# A minibinder against an enterobacterial nucleoid-associated protein

The target was a nucleoid-associated protein from Enterobacteriaceae, possibly represented by just one domain.

Target sequence: MTQNSVAGYFKKFLGCNDILIAKQETTKLRNALLEFATERGFEPEAREEFLNKAHEKLKNLNRSGETFDTQIFANEIWPTAPELLVEKLTNDDLEFSDGFVPDGNVIRGLVSFKGKSKHWSLKFERAALHDGSVLYDSENDKLILTEIPDTLRSEILSELGEEDEQ

The starting design was a 64-residue minibinder with two helices joined by a loop.

Starting sequence: NNYNFEDWSPDEFLRYMKEILKFMKKTIEKLEKSGIMDPEDIEELKEILKERQKMYEKSKKLLN

The predicted pose of the binder on its target:
Amino acid sequence: MTQNSVAGYFKKFLGCNDILIAKQETTKLRNALLEFATERGFEPEAREEFLNKAHEKLKNLNRSGETFDTQIFANEIWPTAPELLVEKLTNDDLEFSDGFVPDGNVIRGLVSFKGKSKHWSLKFERAALHDGSVLYDSENDKLILTEIPDTLRSEILSELGEEDEQ
Amino acid sequence: NNYNFEDWSPDEFLRYMKEILKFMKKTIEKLEKSGIMDPEDIEELKEILKERQKMYEKSKKLLN
């Protein structure tokens, strides 16, 4: 085995390690963006618009295999005062580093909720809380899904023995 | 960090691969303990570690 062949194999080994870095740094970025939006005191519509815009840019980087650059991202996402976003992302406590390709699964947390329990899992858009598709009953700690699809309703009624009268 | 791999011996590659696997294992454990990363992402990372461990063992066998 030539040294170039071994070096190529090792670079392949390390290149396959990029997913660890991508998930770690994308998680830091996602959390920082959510925190930034909270610190700025955005009204709900403005918060959603900011997070959607951020998500779309990061999704494009992910799909194209392009790496994240803090200054370019800040200029596009917060053009009125990009230095504020740069300051957030370059805070020493974050230990955040440019040069990763954003992870597609992690960035979805900018625009959706997901969760699971012993017997169910769900995923819904953050916007659903604002348009009434999903309601949160904070008094009873319940989520209410509205406008149940007809096929799901029919299957549930059949399981429970509650069929339409005919 | 940025090493010139063209000058490395097989033993140097194997030693560094082993150190990378140790680093990956420790990092995944830290991320899991912290709770900030989704469980499915943690499981994906664990599978990647397992695959890299297999690559290391295969490489060790081939370079002996």
């Amino acid at each position: 085995m030539t040294q170039n062949s071994v070096a190529g194999y090792f670079k392949k080994f390390l290149g396959c390690n990029d997913i660890l870095i991508a998930k770690q740094e994308t998680t830091k970025l996602r959390n920082a963006l959510l925190e930034f939006a909270t610190e700025r005191g955005f009204e709900p519509e403005a918060r959603e618009e900011f997070l959607n815009k951020a998500h779309e840019k990061l999704k494009n980087l992910n799909r194209s295999g392009e790496t994240f650059d803090t200054q370019i991202f800040a200029n596009e996402i917060w053009p009125t005062a990009p230095e504020l976003l740069v300051e957030k992302l370059t805070n020493d406590d974050l230990e955040f580093s440019d040069g990763f390709v954003p992870d597609g699964n992690v960035i979805r947390g900018l625009v959706s909720f997901k969760g699971k329990s012993k017997h169910w899992s769900l995923k819904f858009e953050r916007a659903a809380l604002h348009d009434g598709s999903v309601l949160y009953d904070s008094e009873n700690d319940k989520l209410i899904l509205t406008e149940i699809p007809d096929t799901l309703r029919s299957e549930i009624l059949s399981e429970l023995g509650e069929e339409d009268e005919q | 960090n940025n090493y010139n791999f063209e000058d490395w011996s097989p033993d140097e590659f194997l030693r560094y691969m082993k150190e990378i696997l140790k680093f990956m294992k420790k990092t995944i454990e830290k991320l899991e303990k912290s709770g900030i990363m989704d469980p499915e992402d943690i499981e994906e990372l664990k599978e990647i570690l397992k695959e890299r461990q297999k690559m290391y063992e295969k490489s060790k066998k081939l370079l002996n």

The site lay mostly along the target's N-terminal helices, running from an oily patch of Tyr9, Phe10, Phe13 and Leu14, past Leu20, toward the charged Lys23 and a strand carrying Lys114. All structures and binding effects here were model predictions, and experiments might show otherwise.

Each candidate was made from the incumbent, the best design so far, and compared with it. Mutations and the residues they replaced always belonged to the binder.

## The second helix and the connecting loop

Candidate 1 carried p.Arg52Phe. In the second helix, Arg52 had rested on target Phe13 and Cys16 and hydrogen bonded to that phenylalanine's backbone. Against the incumbent, the mutation likely lost on binding by a wide margin. No reliable complex emerged, so new contacts could not be read. A rigid ring may have fitted poorly where a flexible chain had lain.

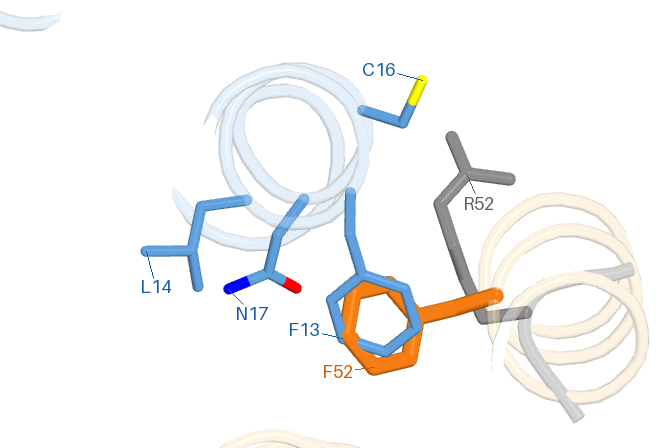
Mutation p.Arg52Phe, laid onto the earlier design's pose near target Phe13, Leu14, Cys16 and Asn17, with the old side chain gray, the new one orange and target residues blue. Each close-up shows one of several predicted models, with close polar atoms joined by dashes; the text counts only contacts that most of the models share.

Candidate 2 introduced p.Met37Asn in the connecting loop, where methionine had touched target Lys23. With it in place, the target was predicted to be engaged far worse than by the incumbent. The binder could not be placed with confidence, leaving no contacts to explain why asparagine fared poorly in this background.

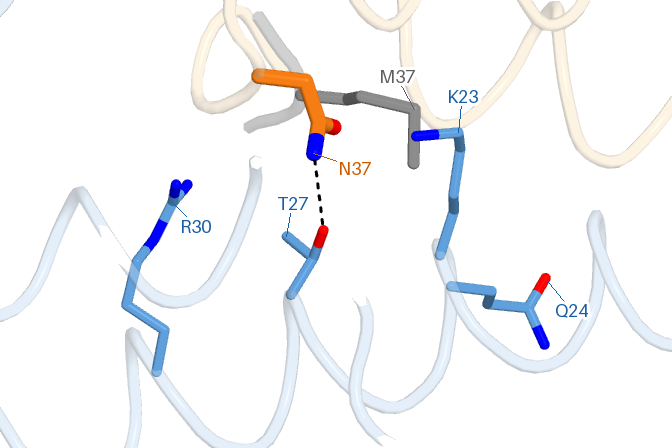
Mutation p.Met37Asn beside target Lys23, Gln24, Thr27 and Arg30.

Candidate 3 combined p.Phe5Tyr, p.Tyr16Leu, p.Glu40Leu and p.Leu63Ile. Phe5 had covered target Phe10 and Leu14, Tyr16 had met target Phe10, and Glu40 had formed a salt bridge with target Lys114; Leu63 had no lasting contact. This sequence was modelled to bind far more loosely, and its pose was uncertain. Aromatic packing and a charge pair had been altered together, so no single mutation could be blamed.

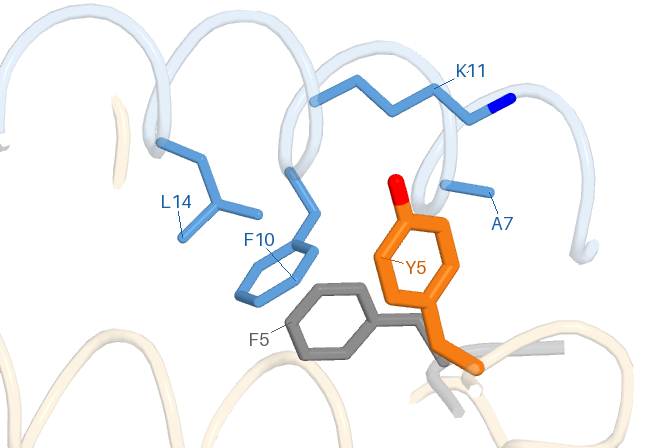
Mutation p.Phe5Tyr beside target Ala7, Phe10, Lys11 and Leu14.

Candidate 4 brought p.Leu31Tyr, p.Glu44Lys, p.Arg52Tyr and p.Leu63Thr. Leu31 had grazed target Leu20 and Gln24, Glu44 had paired with target Lys23, Arg52 had lain on target Phe13 and Cys16, and Leu63 had no steady partner. Much weaker binding than the incumbent's was expected. Again there was no dependable pose. A positive charge facing target Lys23 and another ring at position 52 were both plausible causes.

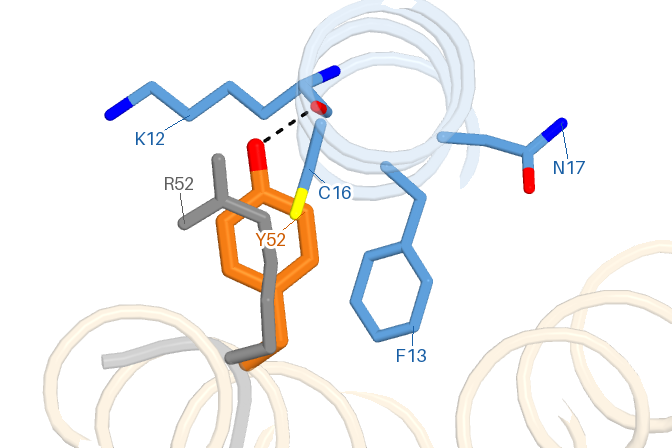
Mutation p.Arg52Tyr beside target Lys12, Phe13, Cys16 and Asn17.

## Around the target's phenylalanines

Candidate 5 carried p.Phe13Gln in the binder's first helix, where the ring had leaned on target Phe10. The variant was computed to bind more strongly and became the incumbent. Gln13 kept that contact, while binder Trp8, Phe23 and Ser59 newly reached target Phe10, Asn17 and Val6, respectively. Binder Ile48 left target Ile19, and backbone hydrogen bonds to target Phe13 and Tyr9 disappeared. The slimmer side chain may have let the helices settle differently.

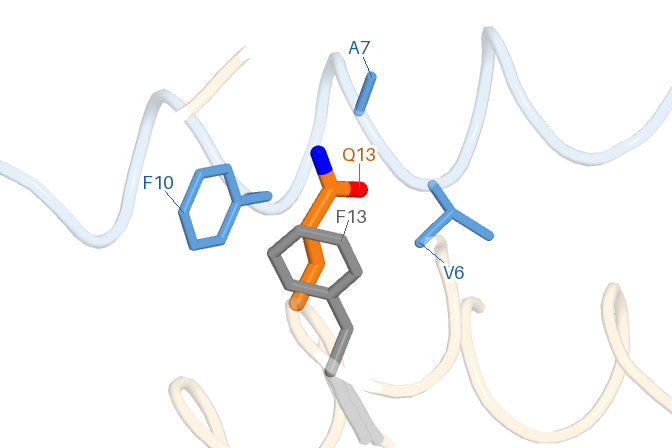
Mutation p.Phe13Gln beside target Val6, Ala7 and Phe10.

Candidate 6 made p.Phe5Tyr alone, in the N-terminal loop that lay over target Phe10 and Leu14. Against the incumbent, it was predicted to lose on binding. Tyr5 retained both partners, although binder Met24 came away from target Cys16. The contacts explained little; perhaps the added hydroxyl was awkward on so oily a patch.

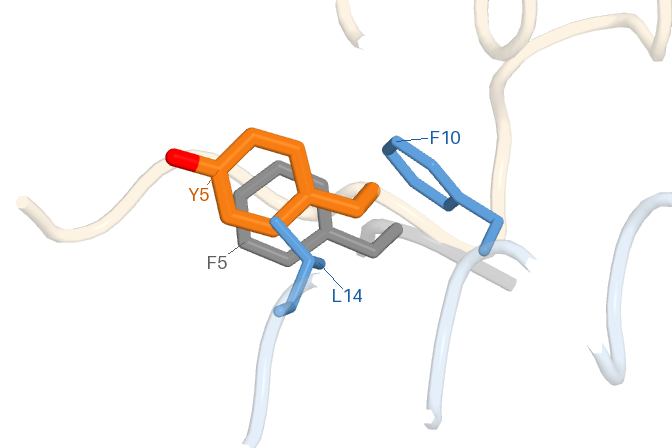
Mutation p.Phe5Tyr beside target Phe10 and Leu14.

Candidate 7 introduced p.Arg52Met. By now Arg52 lay against target Lys12, Phe13 and Cys16 and hydrogen bonded to that lysine's backbone. With methionine in place, modelled engagement of the target was better, and this candidate took over as incumbent. Met52 nestled against target Phe13, Cys16 and Asn17. Binder Ile48 gained target Cys16 and Ile19, binder Met24 traded target Cys16 for Ile21, and binder Phe23 withdrew from target Asn17 and Leu20. Methionine presumably kept arginine's flexibility without bringing a charge to a largely nonpolar surface.

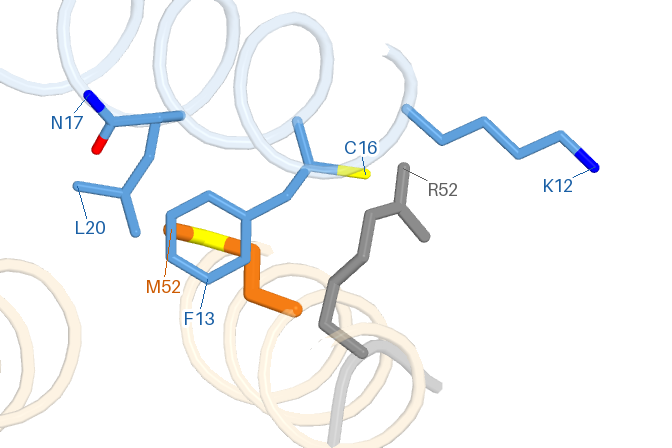
Mutation p.Arg52Met beside target Lys12, Phe13, Cys16, Asn17 and Leu20.

## Along the two helices

Candidate 8 carried p.Lys26Arg, at a first-helix position with no persistent target contact. The sequence was predicted to bind with about the same tightness, so the incumbent stayed. Arg26 also found no partner, though binder Asp38 came to rest against target Lys114. Exchanging positive residues away from the interface probably mattered little.

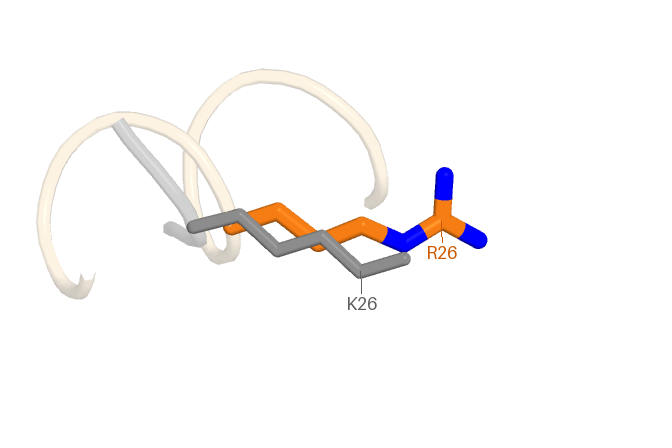
Mutation p.Lys26Arg, with no target residue close enough to draw.

Candidate 9 made p.Ile48Glu. From the second helix, Ile48 had spanned target Cys16, Ile19, Leu20 and Lys23. The variant was expected to show weaker binding than the incumbent. Glu48 kept only target Cys16 and formed no salt bridge with the nearby lysine. Some new packing by the first helix apparently could not offset putting a carboxylate into a hydrophobic seat.

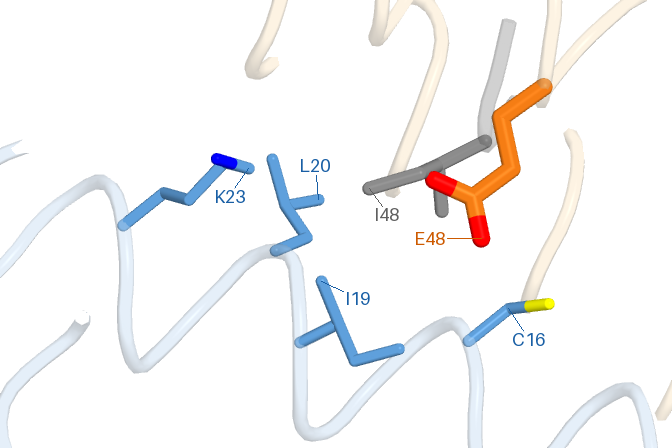
Mutation p.Ile48Glu beside target Cys16, Ile19, Leu20 and Lys23.

Candidate 10 combined p.Phe5Tyr, p.Glu44Ala, p.Lys58Gln and p.Leu63His. The old residues had met, in order, target Phe10 and Leu14, Lys23 through a salt bridge, Tyr9, and Val6. The variant was computed to bind far less strongly. Tyr5 moved to target Val6, and the other new residues made no steady contact. Binder Leu62 also left target Val6, and binder Ile36 lost its backbone hydrogen bond to target Arg30. The cost may have been spread across these losses.

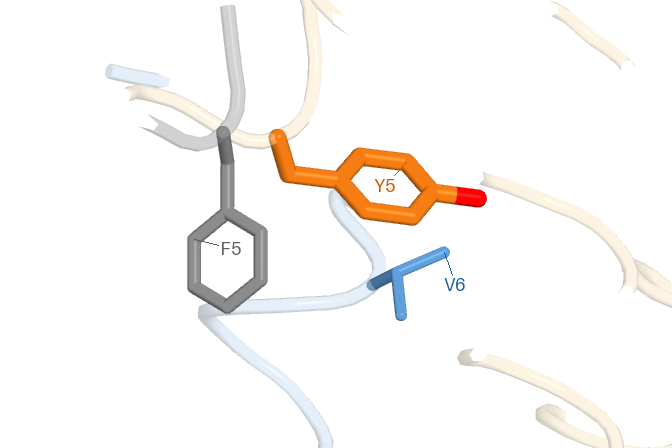
Mutation p.Phe5Tyr beside target Val6, with the old binder laid onto the new pose.

Candidate 11 carried p.Leu21Ile in the first helix, where leucine had pressed on target Phe13. Against the incumbent, it likely lost on binding. Ile21 still touched that ring, but the distant salt bridge between binder Glu40 and target Lys114 vanished. Branching near the backbone may have disturbed the helix, though the contacts did not establish this.

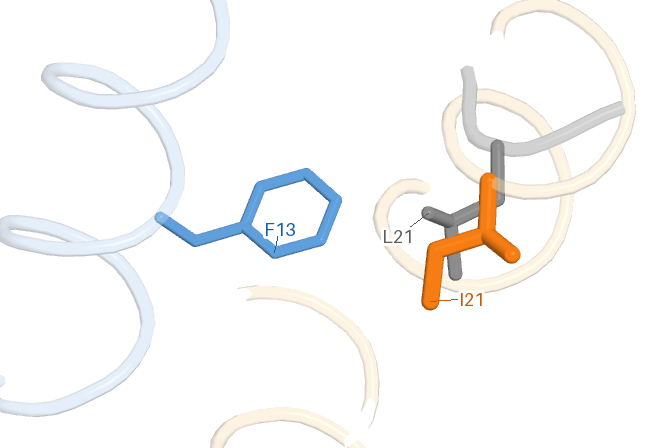
Mutation p.Leu21Ile beside target Phe13.

Candidate 12 altered the second helix with p.Met52Ile, p.Met55Ile, p.Lys58Trp and p.Ser59Tyr. Met52 had touched target Phe13, Cys16 and Asn17; Met55, target Tyr9, Lys12 and Phe13; Lys58, target Tyr9; and Ser59, target Val6. With these in place, predicted engagement was far worse, and the pose shifted. Ile52 lost target Asn17 and Ile55 lost target Phe13, while Trp58 stayed on target Tyr9 and Tyr59 met target Phe10. Binder Phe5, Trp8 and Pro10 all gave up packing, suggesting that the branched and bulky residues together had pushed the binder off its seat.

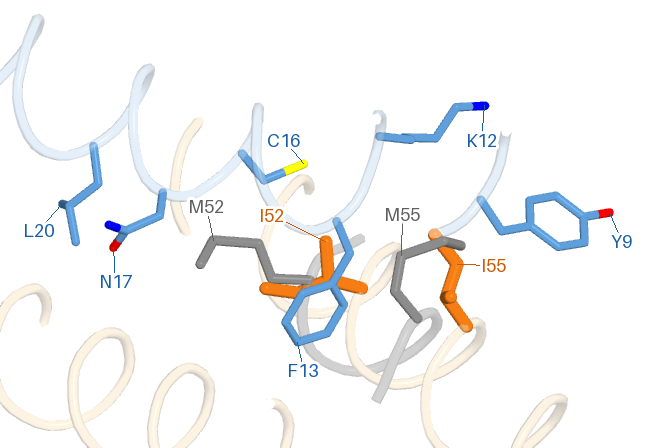
Mutations p.Met55Ile and p.Met52Ile beside target Tyr9, Lys12, Phe13, Cys16, Asn17 and Leu20.

Candidate 13 brought p.Phe5Tyr, p.Leu21Val, p.Leu31Glu and p.Leu63Arg. Phe5 had covered target Phe10 and Leu14, and the leucines had touched target Phe13, Gln24 and Val6, respectively. The sequence was modelled to bind more loosely. Tyr5 and Val21 kept their partners, Glu31 hydrogen bonded to target Gln24, and Arg63 lost contact. Binder Ile36 also gave up backbone hydrogen bonds to target Arg30 and Asn31. The result echoed the single mutations at positions 5 and 21 without isolating either.

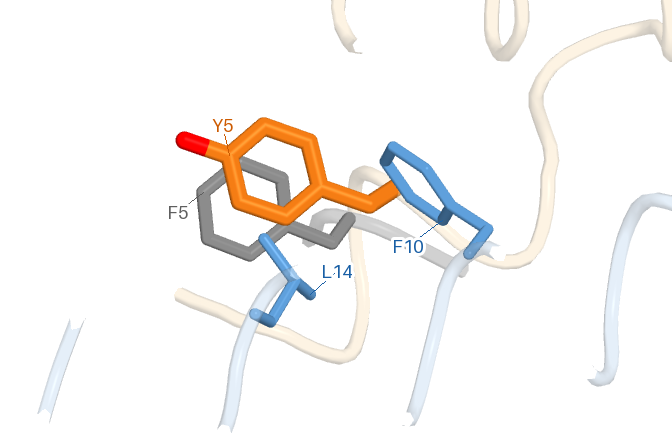
Mutation p.Phe5Tyr beside target Phe10 and Leu14.

Candidate 14 made p.Met52Trp, replacing the methionine that lay on target Phe13, Cys16 and Asn17. Its expected binding was much weaker than the incumbent's. Trp52 reached only the first two, and nearby binder Ile48 lost target Ile19 and Lys23. Despite some gains elsewhere, the large ring seemed to crowd its neighbor, consistent with phenylalanine's poor showing here.

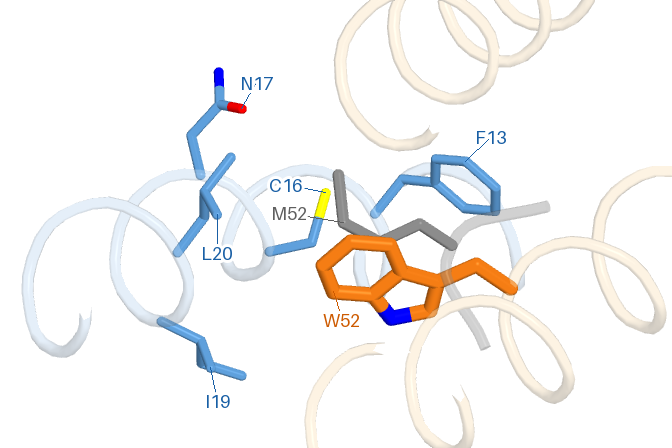
Mutation p.Met52Trp beside target Phe13, Cys16, Asn17, Ile19 and Leu20.

## The middle of the site and its edges

Candidate 15 combined p.Asn2His, p.Met24Asn, p.Met37Asn and p.Leu62Ala. Asn2 had no steady partner, Met24 had touched target Leu20 and Ile21, Met37 had moved to target Thr27, and Leu62 had covered target Ser5, Val6 and Tyr9. The variant was computed to bind more strongly, and all four mutations passed into the new incumbent.

Asn24 hydrogen bonded to target Asn17 while still touching target Leu20. Asn37 hydrogen bonded to target Arg30 and Asn31, as binder Ile36 lost its backbone bonds to them. His2 stayed free, and Ala62 only brushed the target. Matching amides to polar partners may have helped, but no mutation was isolated. Since p.Met37Asn alone had fared badly in the starting design, its effect probably depended on its surroundings.

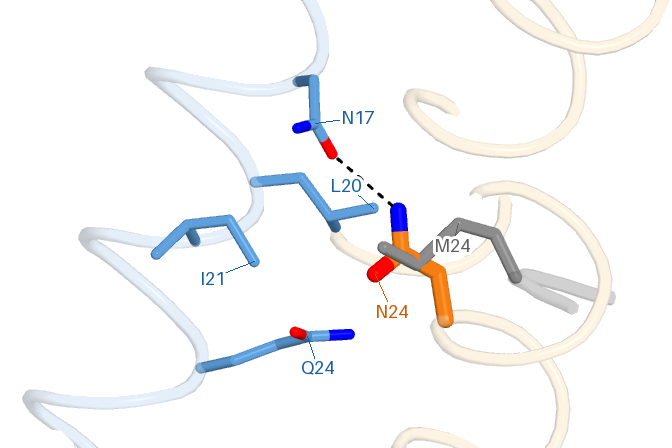
Mutation p.Met24Asn beside target Asn17, Leu20, Ile21 and Gln24.

Candidate 16 carried p.Ser59Ala near the end of the second helix, where serine now rested on target Tyr9. It likely tied with the incumbent on binding and was not kept. Ala59 touched target Val6 and Tyr9, and binder Ala62 reached target Ser5. The hydroxyl appeared dispensable, with either small residue fitting.

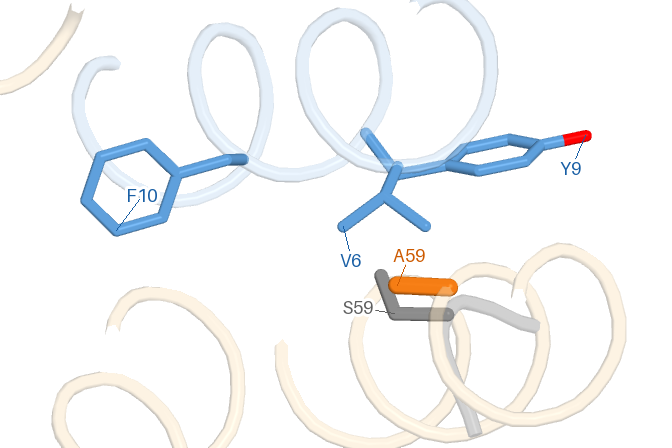
Mutation p.Ser59Ala beside target Val6, Tyr9 and Phe10.

Candidate 17 brought p.Phe5Tyr, p.Asn24Gln, p.Lys30Glu and p.Ile48Lys. Phe5 had lain on target Phe10 and Leu14, Asn24 had met target Asn17 and Leu20, Lys30 had hydrogen bonded to the backbone of target Asp93, and Ile48 had touched target Cys16, Leu20 and Lys23. With these mutations, the target was predicted to be engaged far worse. Tyr5 and Gln24 kept their partners, the latter adding a hydrogen bond to target Gln24. However, Glu30 lost contact, Lys48 left target Lys23, and binder Asn37 lost its bond to target Arg30. Like charges may have clashed at positions 30 and 48.

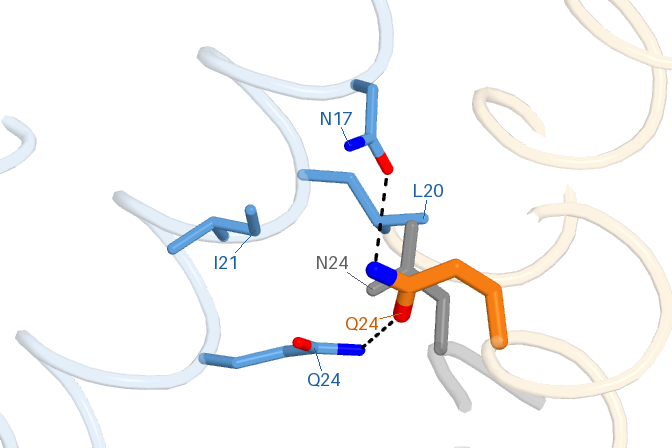
Mutation p.Asn24Gln beside target Asn17, Leu20, Ile21 and Gln24.

Candidate 18 made p.Arg15Gln, at a first-helix residue with no lasting target contact. Modelled tightness was essentially unchanged, and the incumbent stood. Gln15 likewise met nothing, so this charge probably contributed little to the interface.

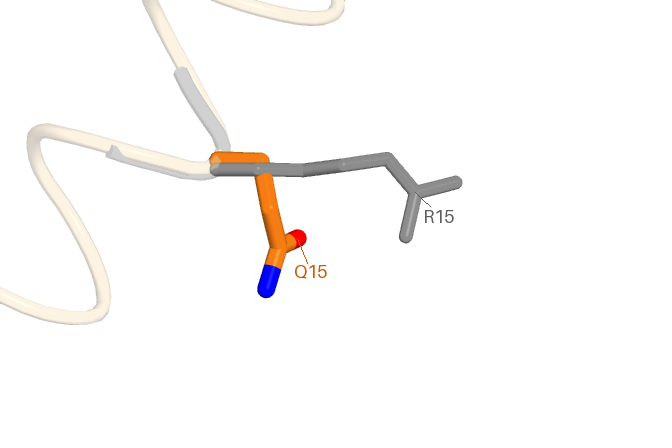
Mutation p.Arg15Gln, with no target residue near enough to show.

Candidate 19 combined p.Thr27Gln, p.Asp38Ser, p.Met55Leu and p.Ser59Ala. Thr27 had touched target Gln24, Asp38 had formed a salt bridge with target Lys114, Met55 had lain on target Lys12 and Phe13, and Ser59 on target Tyr9. Binding was expected to be on par with the incumbent, which was retained. Gln27 hydrogen bonded to target Lys28 and Glu95, while Ser38 only skimmed target Lys114. Leu55 kept methionine's partners, and Ala59 added target Val6. The new hydrogen bonds may have balanced the lost salt bridge.

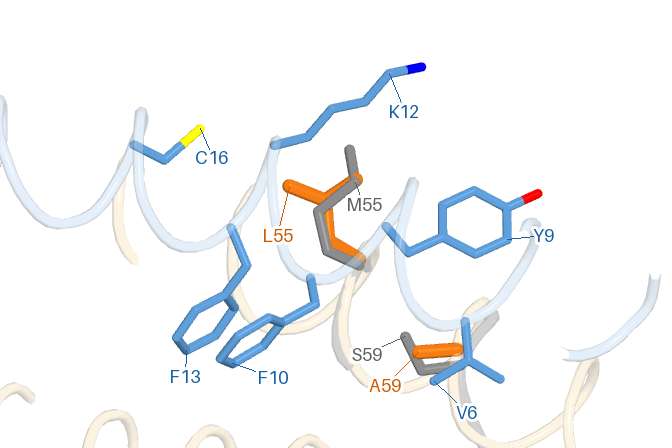
Mutations p.Met55Leu and p.Ser59Ala beside target Val6, Tyr9, Phe10, Lys12, Phe13 and Cys16.

## The interface as a whole

The overall best was candidate 15, carrying p.Asn2His, p.Phe13Gln, p.Met24Asn, p.Met37Asn, p.Arg52Met and p.Leu62Ala. It had a confidently modelled interface and was predicted to bind far better than the starting design.

Final sequence: NHYNFEDWSPDEQLRYMKEILKFNKKTIEKLEKSGINDPEDIEELKEILKEMQKMYEKSKKALN

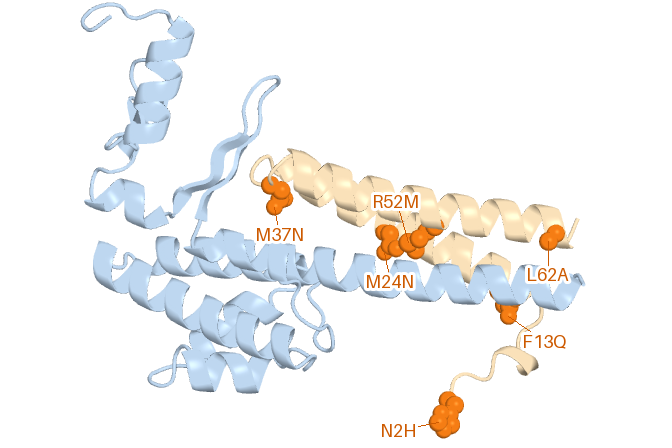
The whole final complex, with the target pale blue, the binder pale orange and the side chains that differ from the start as orange spheres.

The predictions favored a nonpolar cover for target Phe10, Phe13 and Leu14, supplied by binder Phe5, Trp8, Tyr16, Met17, Ile20 and Leu21, with glutamine preferred to phenylalanine at binder position 13. Over target Phe13, Cys16 and Leu20, they favored flexible, uncharged methionine at binder position 52 and hydrophobic isoleucine at 48. Either serine or alanine served at 59.

Toward the polar end, the favored design offered hydrogen bonds from binder Asn24 to target Asn17, binder Asn37 to target Arg30 and Asn31, and binder Lys30 to the backbone of target Asp93. Its acidic Asp38, Glu40, Asp41 and Glu44 met the target's positive Lys23, Arg30, Lys114 and Lys116, although none of these polar contacts was shown to help on its own.

The predictions argued against rings at binder position 52, charge at 48, tyrosine at 5 and branching near the backbone at 21. With less certainty, because the mutations came in groups, they also disfavored removing the acid at 44, reversing the charge at 30 and adding bulk at 58 and 59.